# Designing a minibinder for an Amycolatopsis DUF222 protein

The site on this DUF222 domain-containing protein from Amycolatopsis sp. posed a problem of mixed chemistry: a mostly helical surface with hydrophobic side chains set among acids and bases. A binder had to cover the nonpolar patch without stranding the charges around it. Whether each change helped or hurt binding was predicted by computation, as were the structures, and nothing was measured.

Target sequence: MSSSLIRFPSLAEIRRANPVEAAEIARQLARIYNECDALFGVLAAKVETEGVKVVYQYLNAALWLDDVTQIGPAAAKRIVIRGKAVNSSHTLDGTEVPAIAPLAGIAARAGQITPAHVDEIVATMTKVPATVSARDRAGAEKILVDLARQAKPLEVRKAGDRLLNTFDPDGPEPKDPPERPKRELSFQEHGDGTATLKGKLDNLAYAQLRAALDPLAKPHSTKEEGRDTRSQWERHADALVDLIRLAMTVDEIP

Starting binder: SDKLYDLFIDFMMAIVRGEKEKAKEVFKEFEKEFEKVKKENPDSEEFYGLASLFKEDFKDLKKNS

Here is the predicted structure of the unmutated complex.
């Protein structure tokens, strides 16, 4: 057989699986899912290279993919962005333009890493300075891909940040003392009687917020009312209101 | 822990750059830190994965030197 067939587990196989079998089924499904996303990316890169406007008659590959598959515009856009980053392309005169993360593309097409892993690797590789040698650039990507086979996307992002620090530790010095981190809190009132709060706090302020909020946000149950049915986010909102009520009723709180 | 990942990256970049003596030094520090974290978090599958990656790359260093 010159090609392989994809075998999907049946509903019955999934339902009767013991814990070991369930984990193997999950790994099998994950490999298929990862490979499908990667192959969508290859297809998107092909469409872009062949002439999305002239040959395929769409403004861009994401619109083409969404129209053909009904996968949704946001999902199609992510697939195309990922696919262009890991697949080579050509200039108008036919010169090959290498991908920014070709090793991630190889691993993704093999089903070994997830779309989220690819996104983190591409984000790091995009930030690698142009002055970094081809050897060091390829080595850095290989490190991240090897890690991605055994670690979660968050760990790949952390490793990427560390790698970037190894390339230019003597970056520009500030001319003035370091500025305080950006801090903000904004509000948007809605017509349904609610408001959205959006903010950014420095680490100390955030730690203090959580230290005050978390004890008040713990689930509580009583014999009269039973189990606390509030979600975590509802408990956080109620705790914030409690803190505000406390602050408004005590004149001597510092 | 963040220290283990920092040491992993430092080791791997030393390998990429051909800095064999630095790589050996970092690997020893990684082993020390790994045993410390393993003792504190004995069920961490994450750190066993890192140890495997470290071991294979160190083997490649000896083989290619």
């Amino acid at each position: 057989m010159s090609s392989s067939l994809i075998r999907f587990p049946s509903l019955a196989e999934i339902r009767r699986a013991n814990p070991v079998e369930a984990a193997e089924i999950a790994r099998q499904l994950a490999r298929i899912y990862n490979e499908c996303d990667a192959l969508f990316g290859v297809l998107a890169a092909k469409v872009e290279t062949e002439g999305v406007k002239v040959v395929y008659q769409y403004l861009n590959a994401a619109l083409w993919l969404d129209d053909v598959t009904q996968i949704g515009p946001a999902a199609a856009k992510r697939i195309v962005i990922r696919g262009k980053a890991v697949n080579s392309s050509h200039t108008l005169d036919g010169t090959e333009v290498p991908a920014i993360a070709p090793l991630a593309g190889i691993a993704a097409r093999a089903g070994q890493i997830t779309p989220a892993h690819v996104d983190e690797i591409v984000a790091t590789m995009t930030k690698v300075p142009a002055t970094v040698s081809a050897r060091d650039r390829a080595g850095a990507e290989k490190i991240l891909v090897d890690l991605a086979r055994q670690a979660k996307p968050l760990e790949v992002r952390k490793a990427g940040d560390r790698l970037l620090n190894t390339f230019d530790p003597d970056g520009p010095e500030p001319k003035d003392p370091p500025e305080r981190p950006k801090r903000e809190l904004s509000f948007q009132e809605h017509g349904d009687g609610t408001a959205t709060l959006k903010g950014k706090l420095d680490n100390l302020a955030y730690a203090q917020l959580r230290a005050a909020l978390d004890p008040l946000a713990k689930p509580h149950s009583t014999k009269e009312e039973g189990r606390d049915t509030r979600s975590q986010w509802e408990r956080h909102a109620d705790a914030l209101v409690d803190l505000i009520r406390l602050a408004m009723t005590v004149d001597e709180i510092p | 822990s963040d220290k283990l990942y920092d040491l992993f990256i430092d080791f791997m970049m030393a390998i990429v750059r051909g800095e064999k003596e630095k790589a050996k030094e970092v690997f020893k520090e990684f082993e020390k830190e790994f045993e410390k974290v393993k003792k504190e978090n004995p069920d961490s599958e994450e750190f066993y994965g890192l140890a495997s990656l470290f071991k294979e790359d160190f083997k490649d260093l000896k083989k290619n030197s």

Below, positions up to 65 belong to the binder and higher numbers to the target. The binder's first helix lay across I143, L147, A159 and L163 and formed salt bridges with D136, K158 and R162, while its third helix reached Q150. Each mutant was made from, and compared with, the best design so far, called the working design.

## F8Y

F8, on the first helix, rested against I143 and L147. As tyrosine, it left predicted affinity essentially unchanged, and phenylalanine was kept. Y8 only grazed I143 and lost L147, suggesting some latitude in how this ring met the patch.

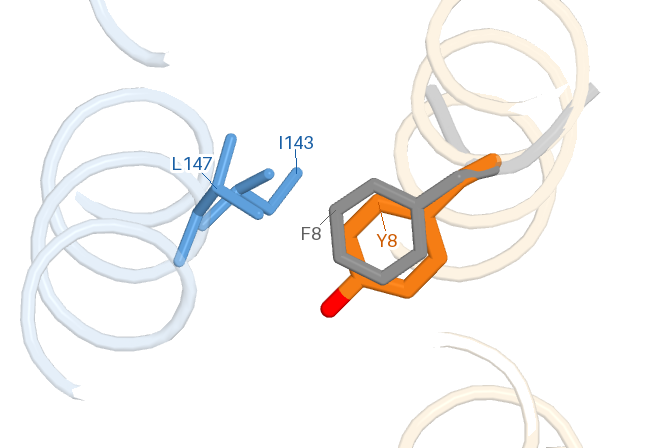
F8Y beside target I143 and L147, with the old side chain gray, the new one orange and target residues blue, as in all close-ups. The close-ups each come from a single predicted structure, whose polar contacts are dashed; some don't hold up in repeat predictions, and the text doesn't count them.

## F8Y+I9L+D10N+R17E

Besides F8, this mutant replaced I9, which contacted A159, R162 and L163; D10, which paired with R162; and R17, which paired with D136 and hydrogen-bonded to T166. The calculation disfavored it, and it was dropped. No reliable bound structure emerged. Removing both salt bridges and placing an acid near D136 could have contributed, though the mutations were not separated.

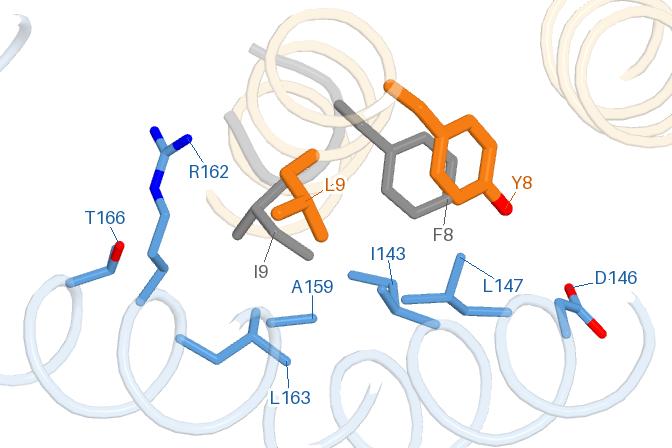
I9L and F8Y with target residues including I143, L147, A159, R162 and L163.

## R17Y

Here only R17 changed, the first-helix partner of D136 and T166. Tyrosine was predicted to weaken binding, so arginine stayed. The model could not place the mutant with confidence. A neutral ring cannot form a salt bridge, which suggested that positive charge near D136 mattered.

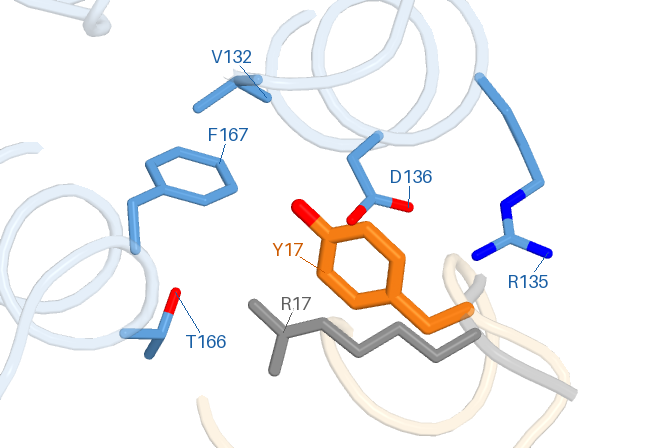
R17Y, laid onto the earlier design's pose, near target R135, D136, T166 and F167.

## V16N

V16 sat against G139, where the lack of a side chain exposes the target's helical backbone. The asparagine mutant was less likely to bind, by the model, and was set aside. Its position on the target was uncertain. A compact nonpolar group probably suited this shallow spot better than an amide needing hydrogen-bond partners.

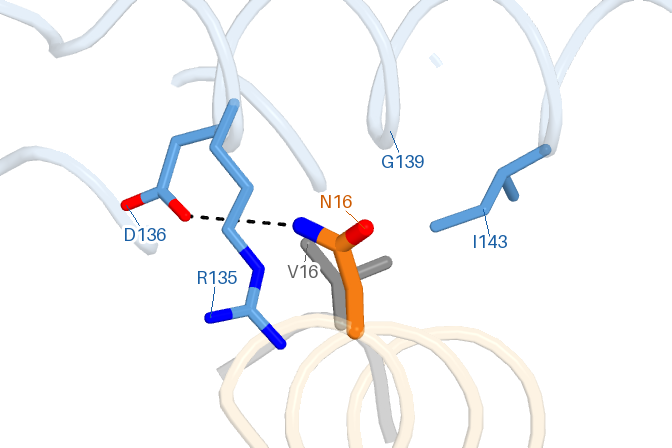
V16N with target R135, D136, G139 and I143.

## M12N+L50M

M12 leaned on I143 from the first helix, and L50 lightly touched L147 and Q150 from the third. Predicted affinity rose sharply, and this mutant became the working design.

N12 still met I143, while M50 brushed only L147. Elsewhere, Y5 traded L147 for K158 and A159, D6 formed a salt bridge with R162, and D2 lost its bridge to K158. These shifts suggested that the first helix had settled differently, but neither mutation could be credited alone.

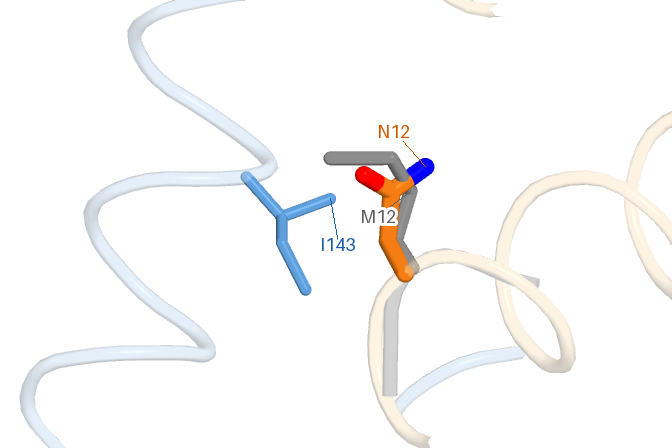
M12N beside target I143, with the old binder laid onto the new pose.

## S52N

S52, on the third helix, had no steady contact with the target. Asparagine there was favored by the calculation and joined M12N+L50M in the working design. N52 just reached Q150, and the backbone of F47 gained a hydrogen bond to E155. The longer amide may have helped seat this helix along the site's polar edge.

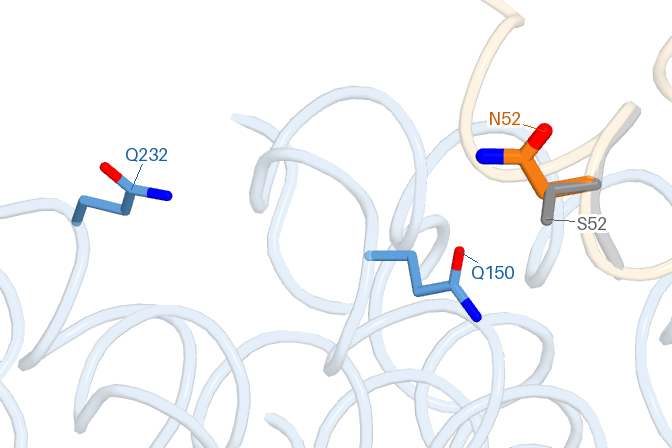
S52N with target Q150 and Q232.

## F8M+R17Q

F8 covered I143 and L147. R17 still paired with D136 and now also lay against the like-charged R135. Replacing both was predicted to weaken binding greatly, and neither mutation was kept. No dependable pose was found. The loss of arginine's charge echoed R17Y, although removing the aromatic ring may also have been costly.

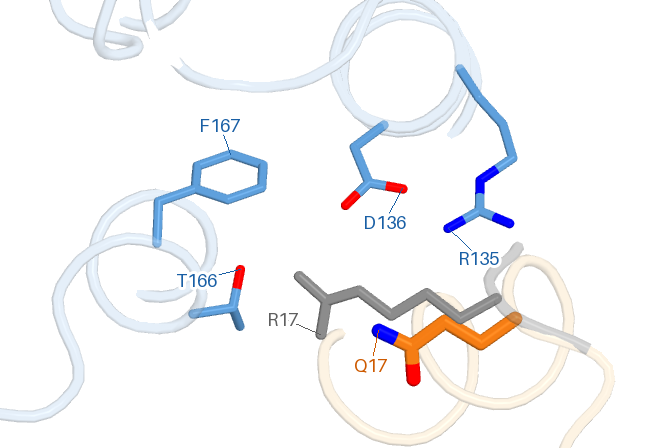
R17Q, laid onto the earlier design's pose, near target R135, D136, T166 and F167.

## N12Q+M13P+V16R+L53A

N12 touched I143; M13 contacted D136, I143, L163 and F167; V16 met R135 and G139; and L53 lay against D146, L147 and Q150. With all four replaced, predicted affinity fell steeply, and the mutant was discarded.

The model settled on no clear binding mode. Proline could have disrupted the first helix, arginine could have crowded G139 and repelled R135, and alanine offered less surface than leucine. Their shares of the loss were unknown.

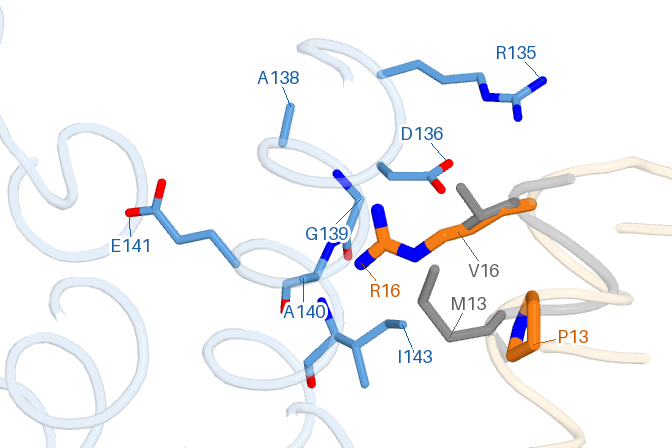
V16R and M13P, laid onto the earlier design's pose, with target residues including R135, D136, G139 and I143.

## M50V

M50 made only glancing contact with L147. Valine was strongly disfavored by the calculation, so methionine remained.

V50 brushed L147 much as before. D2 lost its contacts with R162 and Y5 lost K158, while D10 regained its bridge to R162, R17 regained a hydrogen bond to T166, and V16 reached D136. These exchanges did not explain so large a loss. Short, β-branched valine may have supported the third helix less well than methionine or the original leucine.

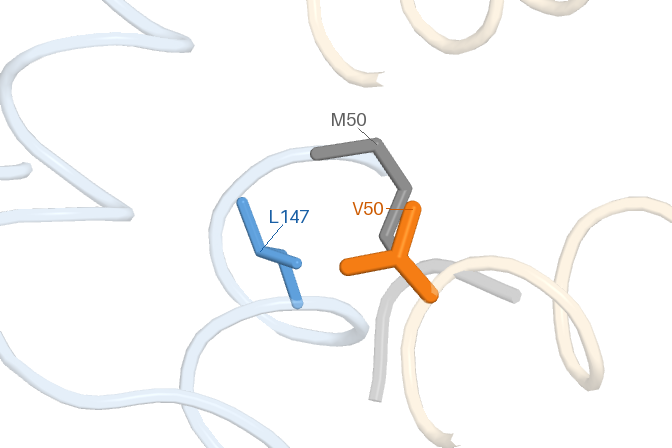
M50V beside target L147.

## I9M

I9 nestled among A159, R162 and L163 at the heart of the interface. The methionine mutant was far less likely to bind, by the model, and was not retained. Yet M9 kept those neighbors and added I143, so a wider reach was no guarantee of a better fit. Compact, branched isoleucine may have matched this space better than a long, flexible chain.

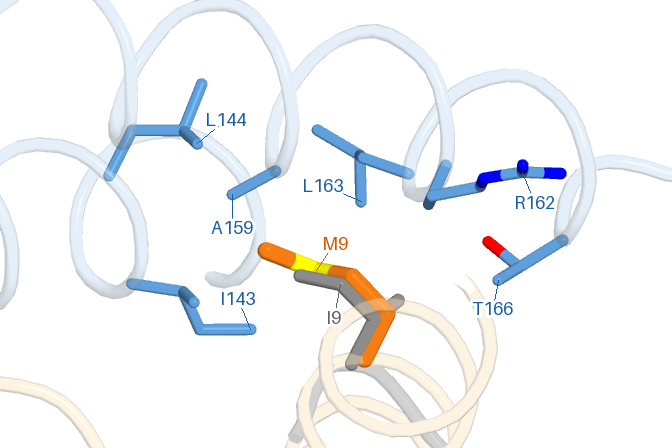
I9M with target residues including I143, A159, R162 and L163.

## G49P

G49, on the third helix, lay just within reach of Q150. Proline made no appreciable difference to predicted binding, and the working design kept glycine. P49 pressed against Q150 and A151, but the F47 backbone hydrogen bond to E155 disappeared. The gain and loss may have canceled.

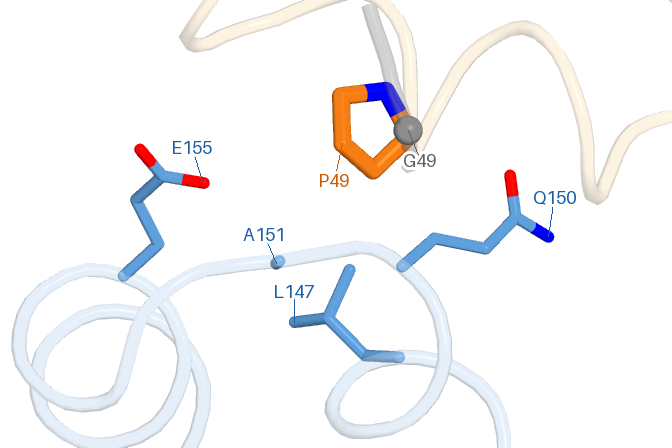
G49P with target L147, Q150, A151 and E155.

## I9R+L53F

I9 contacted A159, R162 and L163, while L53 contacted D146, L147 and Q150. The calculation heavily disfavored this pair, and it went no further. The complex could not be modeled reliably. Arginine would have brought charge to a largely nonpolar spot beside R162, and phenylalanine may have been too bulky, but neither was tried alone.

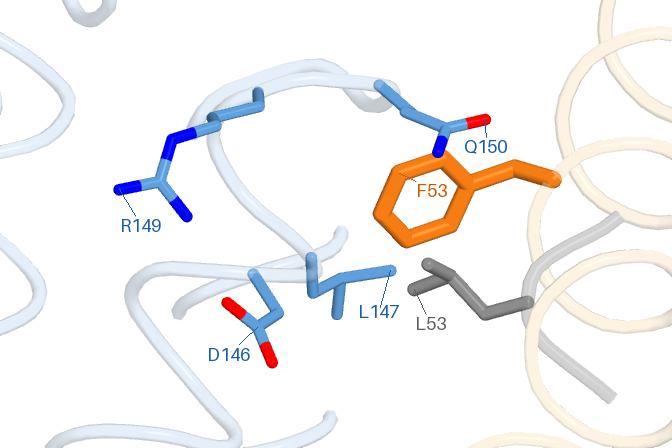
L53F, laid onto the earlier design's pose, near target D146, L147, R149 and Q150.

## D10Q+E35A+K39R+G49P

D10 now only skimmed T166, as G49 did Q150, and the second-helix residues E35 and K39 made no lasting target contact. Predicted affinity held about level, leaving the working design unchanged. Q10, A35 and R39 stayed clear of the target, while P49 again gained Q150 and A151 as the F47 hydrogen bond was lost. The three added mutations appeared to be tolerated together.

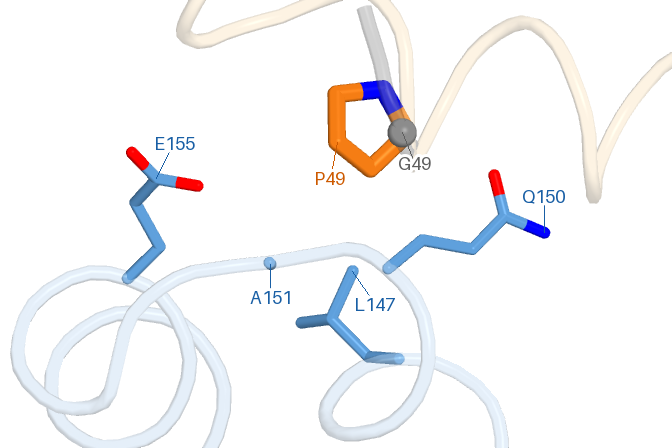
G49P in the combined mutant, with target L147, Q150, A151 and E155.

## D2L+D6A+D10N+M50E

D2 and D6 both formed salt bridges with R162, while D10 and M50 lightly touched T166 and L147, respectively. This mutant was much less likely to bind, by the model, and was abandoned. It yielded no trustworthy pose. Stripping the acids from around R162 and introducing one near nonpolar L147 were both plausible causes.

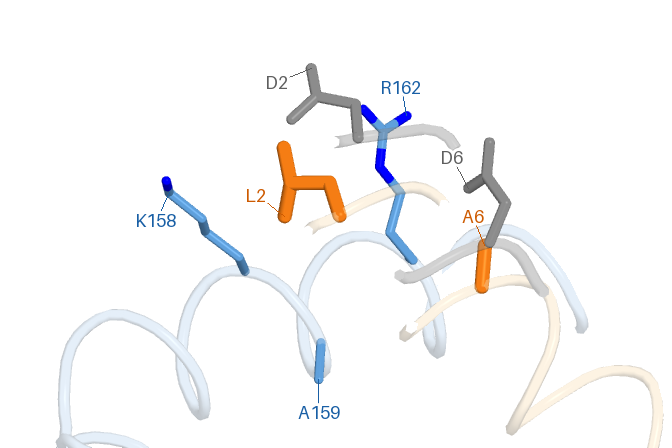
D2L and D6A, laid onto the earlier design's pose, near target K158, A159 and R162.

## E25R+K28V+G49P+F54V

E25 and K28, on the second helix, and F54, on the third, had no steady target contacts, and G49 grazed Q150. Together the mutations were predicted to strengthen binding greatly, and all were adopted.

R25, V28 and V54 remained off the interface. P49 met Q150 and A151, R17 lay more snugly against D136, and the F47 hydrogen bond was again lost. Because G49P alone had been neutral, the gain seemed to need at least one of the others, perhaps acting through the binder's own packing. The contacts did not explain it.

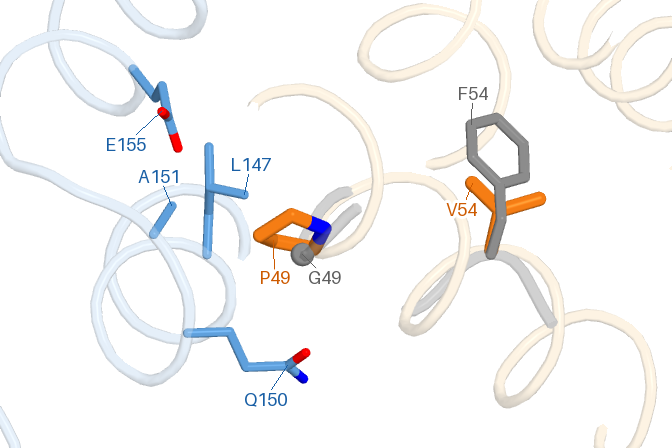
G49P and F54V with target L147, Q150, A151 and E155, with the old binder laid onto the new pose.

## The final design

That last mutant was the best overall, carrying M12N+E25R+K28V+G49P+L50M+S52N+F54V. Its predicted affinity was far above that of the start, and its interface was modeled with confidence.

Final binder: SDKLYDLFIDFNMAIVRGEKEKAKRVFVEFEKEFEKVKKENPDSEEFYPMANLVKEDFKDLKKNS

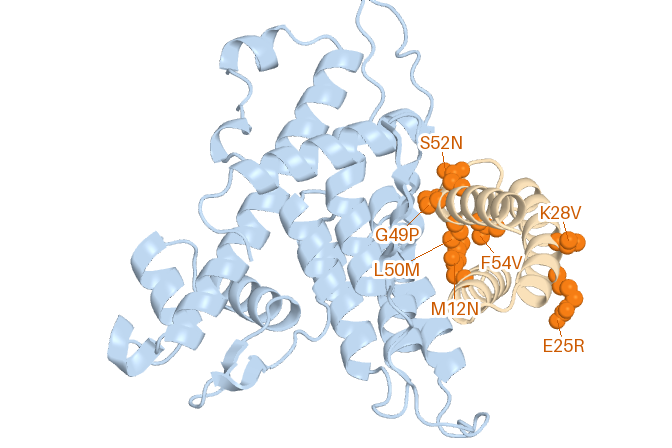
The final complex, with the target pale blue, the binder pale orange and side chains that differ from the start as orange spheres.

## What the target wanted

The predictions favored a nonpolar stripe on the binder's first helix: an aromatic ring at position 8 by I143 and L147, isoleucine at 9 against A159 and L163, and compact valine at 16 over G139. M13 reached L163 and F167, and Y5 met E155, K158 and A159, though neither was varied alone. Asparagine was accommodated at 12. Complementary charges flanked the stripe, with D6 facing R162 and R17 facing D136.

On the third helix, the calculations favored asparagine at 52, which ended up hydrogen-bonded to Q150, and methionine over valine at 50. L53 covered D146 and L147, E46 paired with K158, and position 49 accepted glycine or proline.

The clearest changes to avoid, by the model, were I9M, V16N, R17Y and M50V. Combinations that put proline in the first helix, added charge beside the nonpolar patch or removed the acids facing R162 were also disfavored. Positions with little or no target contact still deserved attention, since they featured in both large predicted gains and in a large predicted loss.